The target is a DUF2507 domain-containing protein from Weissella. Its site is mostly helical, with nonpolar side chains flanked by charged residues and loops.

Target sequence: MAEELAATNGFNAFSLTLLRDRLLPEILQEDQNEITYWAGKSLARGIELHGIADIIRFFFDAGFGTLSIEAQNETEQTWHLTGEIIDMRLYENEQASFDLEAGFLAAQTQAQINYGAEAVWKLAKNKVIITVYTEVPATLPN

Starting 76-residue minibinder: SRRRRRKLRVVIALFENVDQFFEAMGGQATEEDMREFEEAVLELIRLAEEGDGNISVEDVERAFSAVMDRIRRRRR

In silico complex, binder last:
Amino acid sequence: MAEELAATNGFNAFSLTLLRDRLLPEILQEDQNEITYWAGKSLARGIELHGIADIIRFFFDAGFGTLSIEAQNETEQTWHLTGEIIDMRLYENEQASFDLEAGFLAAQTQAQINYGAEAVWKLAKNKVIITVYTEVPATLPN
Amino acid sequence: SRRRRRKLRVVIALFENVDQFFEAMGGQATEEDMREFEEAVLELIRLAEEGDGNISVEDVERAFSAVMDRIRRRRR
């Protein structure tokens, strides 16, 4: 599934951006940030991944973008999300949400370390920075 | 809240149906298949606009089932 999504070029990216950037805002309205974050967490629970490399591979295969981990401190991870899909979404929608990705990373981190994790995101030039905070000092393996 | 949980169920249904669509294609989605996927999303946007954001899990499942039925018929 995830590999098939990634293998379908810009056409699939456009169709998915309609869902992410047109449909979801219309149905979620003022609840968009919270519900999309929770949806990311819920989707992560159905997907078993092991370590940083699996998460990065999943993001690429699912069409979420090119993910890299820039830092992993005691209770904080810093991830960068980039790529054509990110560029297109931000070009088409300056208010594009990345709460789905943040929720996914938080839940995956929590599942792998067995302690609470939450995430936030912010925009930087040509990238999304996602910060995951963990309840206790813990790190994901490579 | 119940309102937020209902919205969450709709969002989860959307992503589950997207996953089922691409799984069924097995990496072999044609441009026509993708156009039908896009039409399902556009139909749901139209329903949401007409209903002030209110669409149901049933609306989502109906839209994607119709697409899958048309694709299966075309591929026989």

Every structure and binding outcome here comes from computation, not experiment. Each design is compared with the baseline, the best design so far, and its replacements carry forward only if it becomes the new baseline.

## L8H

Problem: L8, in binder helix 1, rests against target I35, W38 and A39. What does L8H do?

Solution: Computed binding goes up, and this becomes the baseline. H8 keeps target I35 and W38 but leaves A39, while binder I12 gains contact with W38. A flat ring may suit the spot beside that tryptophan.

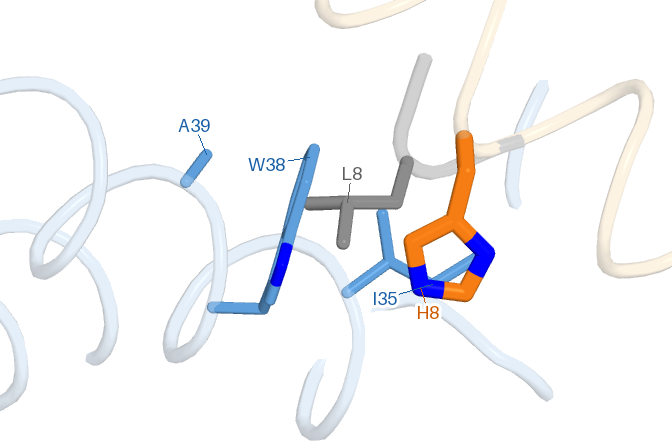
L8H beside target I35, W38 and A39, with the old side chain gray, the new one orange and target residues blue. Dashes in these pictures mark polar contacts in a single prediction; the text follows the consensus of the predictions, so the two can differ.

## M34F

Problem: M34, in binder helix 2, touches target loop residues F11 and N12. Does M34F change anything?

Solution: Predicted affinity is about the same, so methionine stays. The ring meets the same residues and apparently adds little.

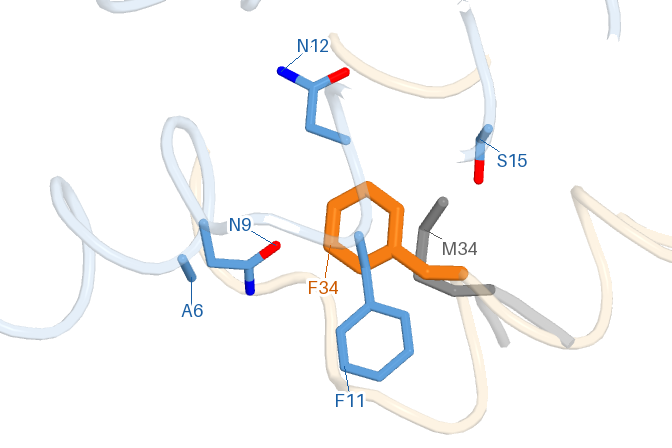
M34F with target F11, N12 and S15.

## A48R

Problem: A48, in binder helix 2, sits against target E26. How does A48R fare?

Solution: It is predicted to bind far more weakly. Arginine touches E26 without forming a salt bridge, and binder I45 and E49 lose target L18 and E26, respectively. The long side chain may disturb how the helix sits.

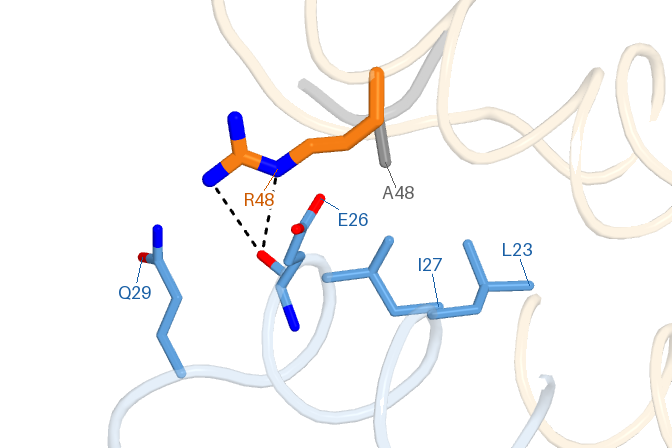
A48R with target L23, E26, I27 and Q29.

## R4K, F22Q and M34Y

Problem: In binder helix 1, R4 touches target D31 and pairs with E34, while F22 meets target L5, T8 and N12. Binder M34 lies on target F11 and N12. What follows from R4K, F22Q and M34Y together?

Solution: Predicted affinity is higher, and all three enter the baseline. K4 keeps the salt bridge and lies along target D31, E34 and I35. Q22 touches target F11, and Y34 hydrogen-bonds to the target backbone at G10 and F11. Binder H8 also gains a hydrogen bond to target S42. This design alone cannot apportion the credit.

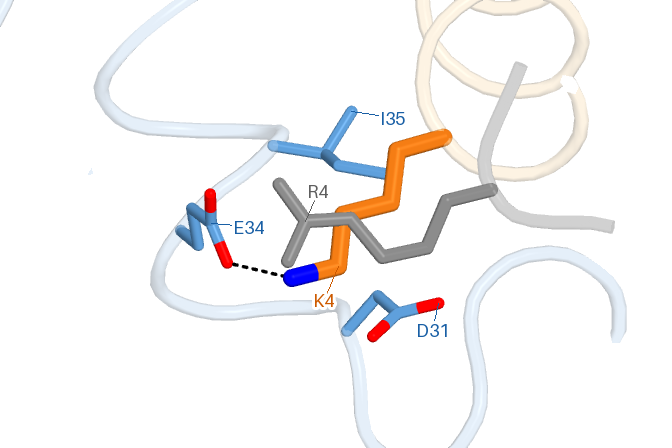
R4K with target D31, E34 and I35.

## K4R

Problem: Binder K4 contacts target D31 and I35 and pairs with E34. What if K4R alone restores arginine?

Solution: Computed binding goes down. R4 pairs with target D31 instead and loses lysine's packing, while binder R3 loses its salt bridges. Lysine seems to fit this acidic patch better despite carrying the same charge.

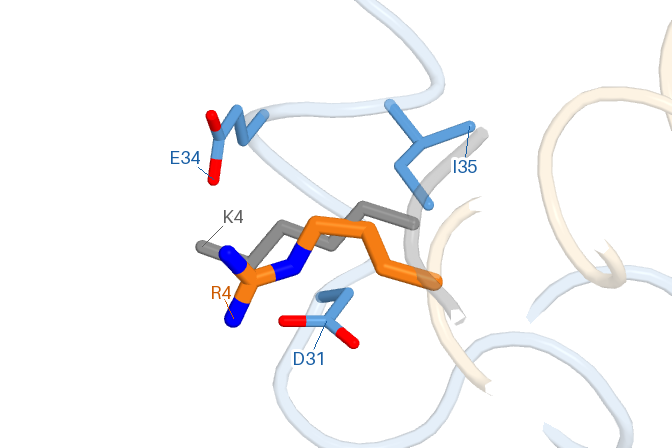
K4R with target D31, E34 and I35.

## K4P, L14V and G53S

Problem: Binder K4 pairs with target E34, helix 1 residue L14 touches target L23, and binder loop residue G53 grazes target E26, I27 and Q29. What do K4P, L14V and G53S do?

Solution: They are predicted to destabilize the complex greatly. P4 makes no lasting contact and binder R3 loses its salt bridges, although V14 meets target L19 and L23 and S53 hydrogen-bonds to target E26 and Q29. Proline removes a charge and can distort a helix, a plausible cause that is not isolated here.

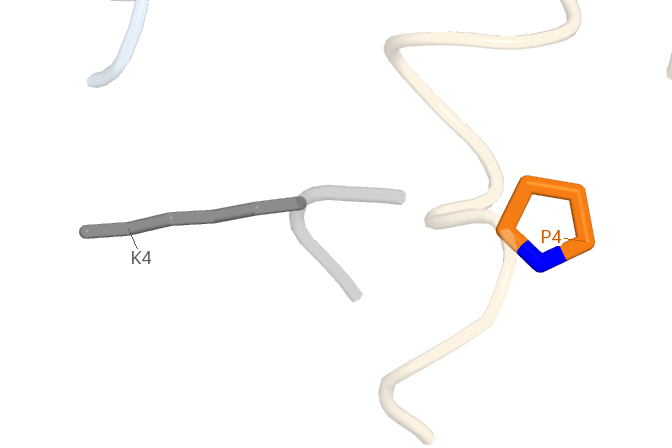
K4P, with the old binder laid onto the new pose and no target residue near enough to draw.

## K7R

Problem: K7, in binder helix 1, hydrogen-bonds to the backbone of target L28, touches I35 and pairs with D31. How does K7R compare?

Solution: Predicted affinity is lower. R7 adds bonds to target E30 and the I27 backbone, but binder H8 and V11 lose target A39, and binder I12 loses target L43. The lost packing may outweigh the polar gains.

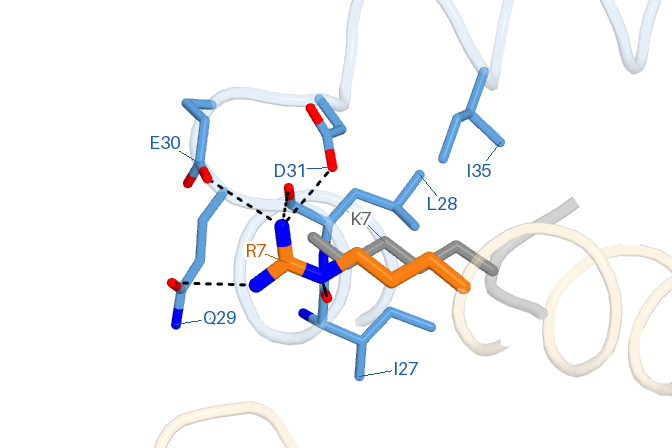
K7R with target I27, L28, E30 and D31.

## H8L, F21Y and E38R

Problem: Binder H8 touches target W38 and A39 and hydrogen-bonds to S42. Binder F21, in helix 1, skims target G10 and F11, while E38, in helix 2, meets target F14, S15 and L18. What about H8L, F21Y and E38R?

Solution: The design is predicted to bind more weakly. L8 and R38 still touch the target, but the hydrogen bonds to its S42 and S15 vanish, and Y21 finds no consistent partner. Those losses may matter, though no single replacement can be blamed.

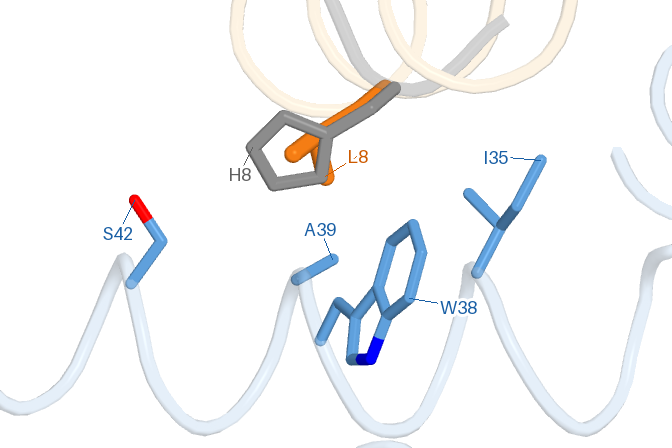
H8L with target I35, W38, A39 and S42.

## L44F

Problem: L44, in binder helix 2, leans on target L23. What does L44F bring?

Solution: Computed binding goes down sharply. F44 still meets L23, but binder V41 loses that residue and binder A48 loses target E26. The ring may wedge its neighbours away.

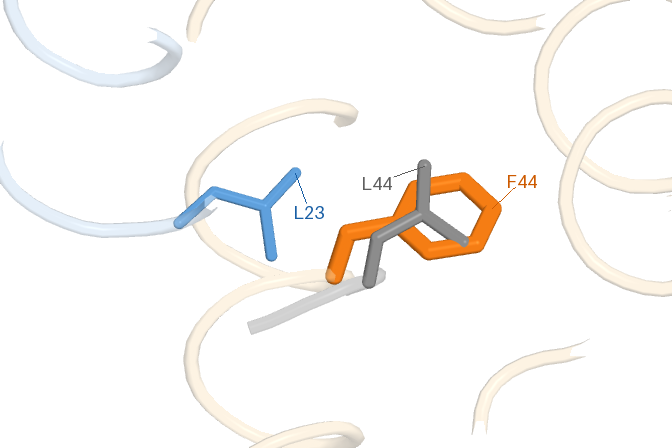
L44F with target L23.

## K4R, F15W and V41I

Problem: Binder K4 pairs with target E34. F15, in binder helix 1, nestles among target L19, R20, L24, L43 and L100, and V41, in helix 2, touches target L18, L19 and L23. How do K4R, F15W and V41I fare?

Solution: Predicted affinity is much lower. R4 pairs with target D31 and E34, W15 gains target L16 but loses R20, L24 and L43, and I41 trades target L23 for S15. Tryptophan may be too large for the pocket, but its share is unknown, and K4R is unfavorable by itself.

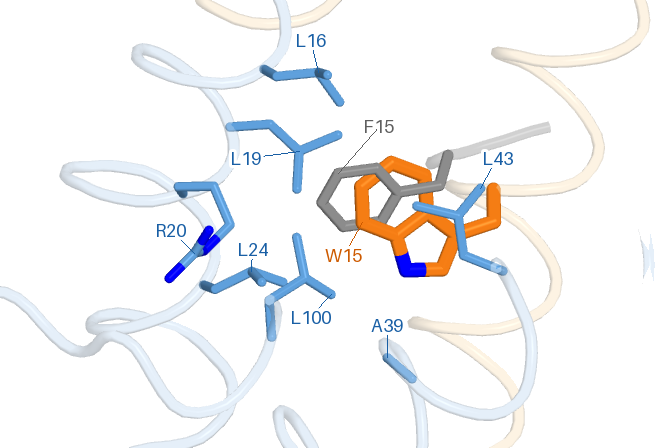
F15W with target L16, L19, R20, L24, L43 and L100.

## R3K

Problem: R3, early in binder helix 1, forms salt bridges with target E30 and D31. What happens with R3K?

Solution: The replacement is predicted to destabilize the complex. K3 holds no steady contact, probably for want of arginine's reach and broad charged tip.

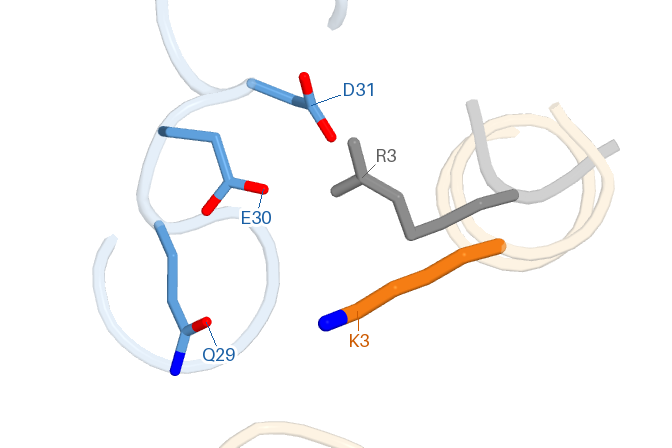
R3K with target Q29, E30 and D31.

## Y34A

Problem: Binder Y34 covers target G10, F11 and N12 and hydrogen-bonds to that loop's backbone. What does Y34A do?

Solution: Computed binding is essentially unchanged, and tyrosine stays. A34 touches only target N12, suggesting that the ring and its hydrogen bonds contribute little.

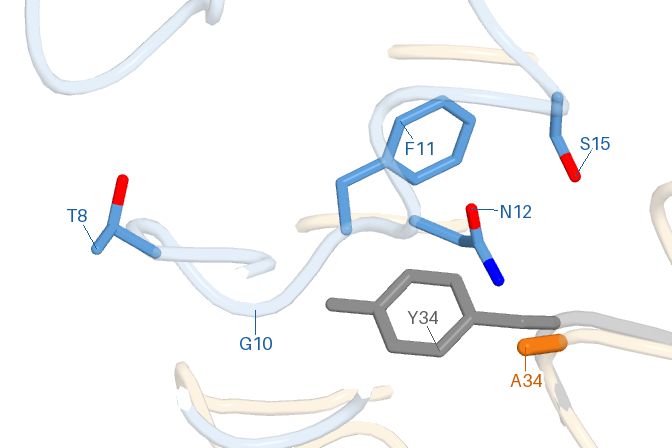
Y34A with target G10, F11 and N12.

## L14E

Problem: Binder L14 lies against target L23. What is the effect of L14E?

Solution: It is predicted to bind far more weakly, and the binder cannot be placed reliably. A likely reason is the cost of burying a charge against a nonpolar surface.

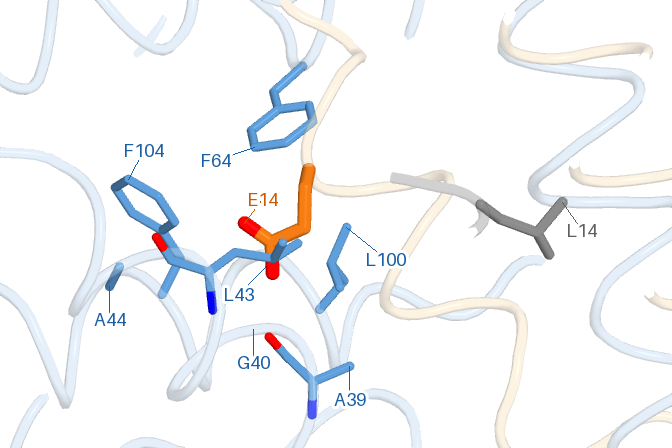
L14E laid onto the earlier design's pose, with target A39, L43, F64 and L100.

## L42W, D52Q and I55L

Problem: L42, in binder helix 2, touches target L18. In the binder's loop, D52 brushes target Q29 and I55 meets target I27. What comes of L42W, D52Q and I55L?

Solution: Computed binding goes down. W42 adds target R22, the loop keeps its partners, and binder V41 loses target L23. That loss may contribute, but the contacts single out no replacement.

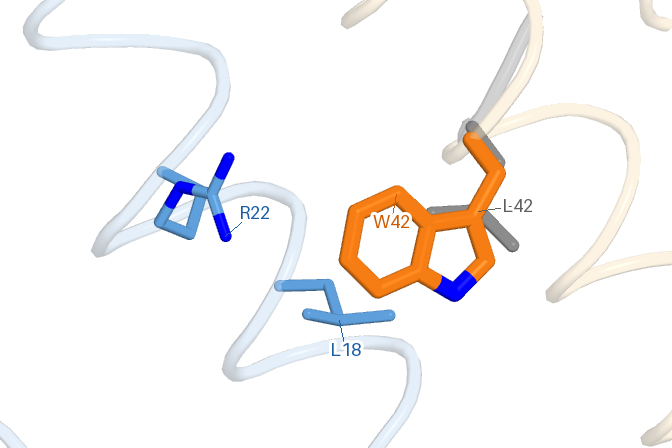
L42W with target L18 and R22.

## Q22K

Problem: Binder Q22 rests on target F11. How does Q22K compare?

Solution: Predicted affinity is lower. K22 leaves F11 and only grazes target N12 and L16, while binder R3 loses its salt bridge to target D31. The new charge may shift how helix 1 lies.

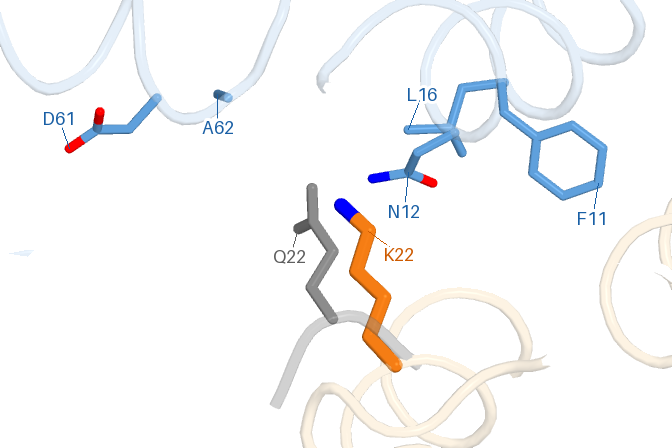
Q22K with target F11, N12, L16 and D61.

## H8F

Problem: Binder H8 touches target W38 and A39 and hydrogen-bonds to S42. What does H8F change?

Solution: Predicted affinity holds about level, so histidine stays. F8 contacts target I35, W38, A39 and S42 without the hydrogen bond. Added packing may compensate, consistent with a preference for a ring here.

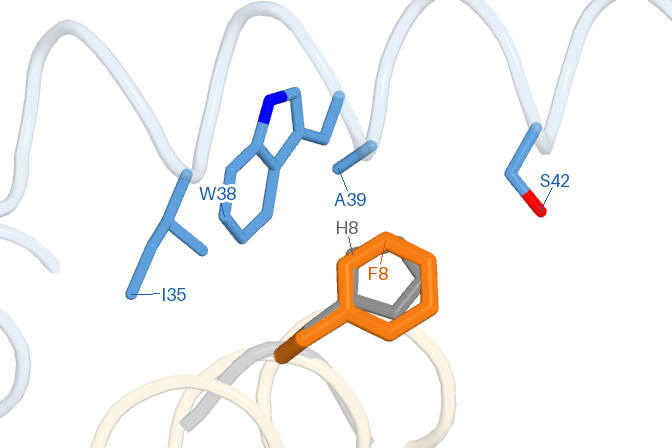
H8F with target I35, W38, A39 and S42.

## V18T, V41H and D52S

Problem: V18, in binder helix 1, touches target F11. Binder V41 meets target L18, L19 and L23, and binder D52 skims target Q29. How do V18T, V41H and D52S fare?

Solution: Computed binding goes down steeply, and no trustworthy arrangement of the complex emerges. A larger, polar histidine among leucines is a plausible cause, though the other replacements may contribute.

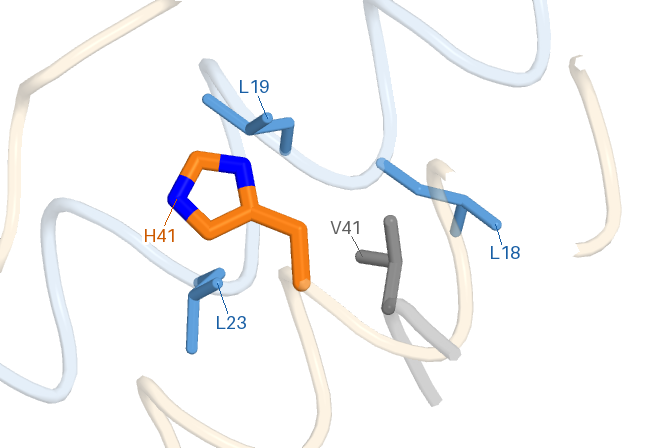
V41H laid onto the earlier design's pose, with target L18, L19 and L23.

## E49F

Problem: E49, in binder helix 2, touches target E26, which is also negatively charged. What does E49F do?

Solution: The design is predicted to bind more weakly. F49 keeps the contact without the repulsion, yet distant binder R3 loses its salt bridges. The local contacts do not explain this result.

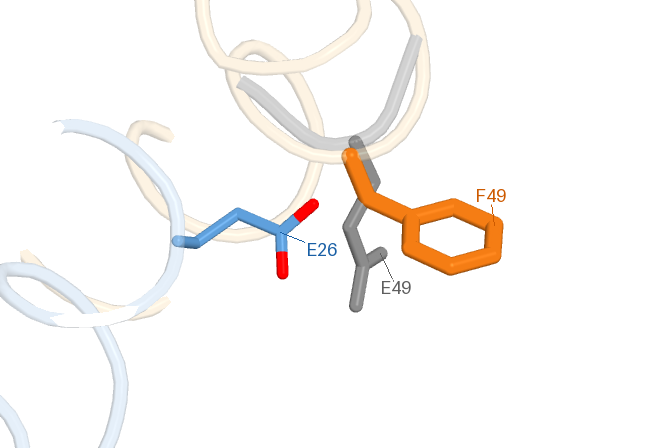
E49F with target E26.

## What the target wants

The best design carries R4K, L8H, F22Q and M34Y. It is predicted to bind far more tightly than the start, with a confidently modelled interface.

Final sequence: SRRKRRKHRVVIALFENVDQFQEAMGGQATEEDYREFEEAVLELIRLAEEGDGNISVEDVERAFSAVMDRIRRRRR

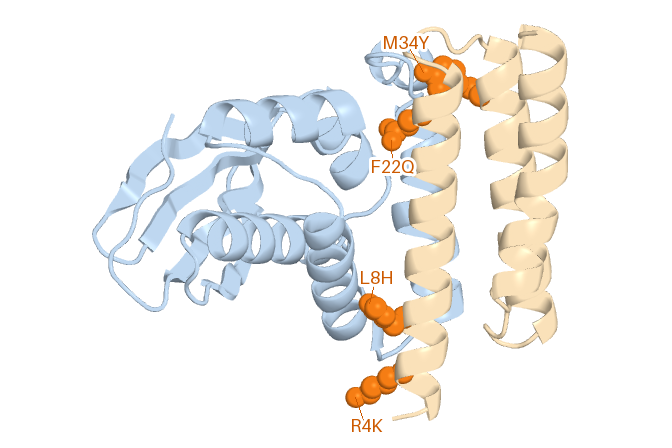
The whole final complex, with the target pale blue, the binder pale orange and side chains that differ from the start as orange spheres.

The predictions favor a closely fitted nonpolar core: binder F15 in the pocket lined by target L19, L24, L43 and L100, and aliphatic L14, V41 and L44 around target L23. Binder position 48 does better as small alanine than as arginine.

Beside target E30, D31 and E34, they favor particular positive side chains: arginine at binder position 3 and lysine at 4 and 7. Binder position 8 prefers a ring, histidine or phenylalanine, next to target W38. Glutamine outperforms lysine at binder position 22, while 34 tolerates large and small residues.

The predictions argue against charge or extra bulk in the core and, less certainly, proline in helix 1. Extra hydrogen bonds or salt bridges do not assure higher computed affinity, especially when neighbouring packing is lost.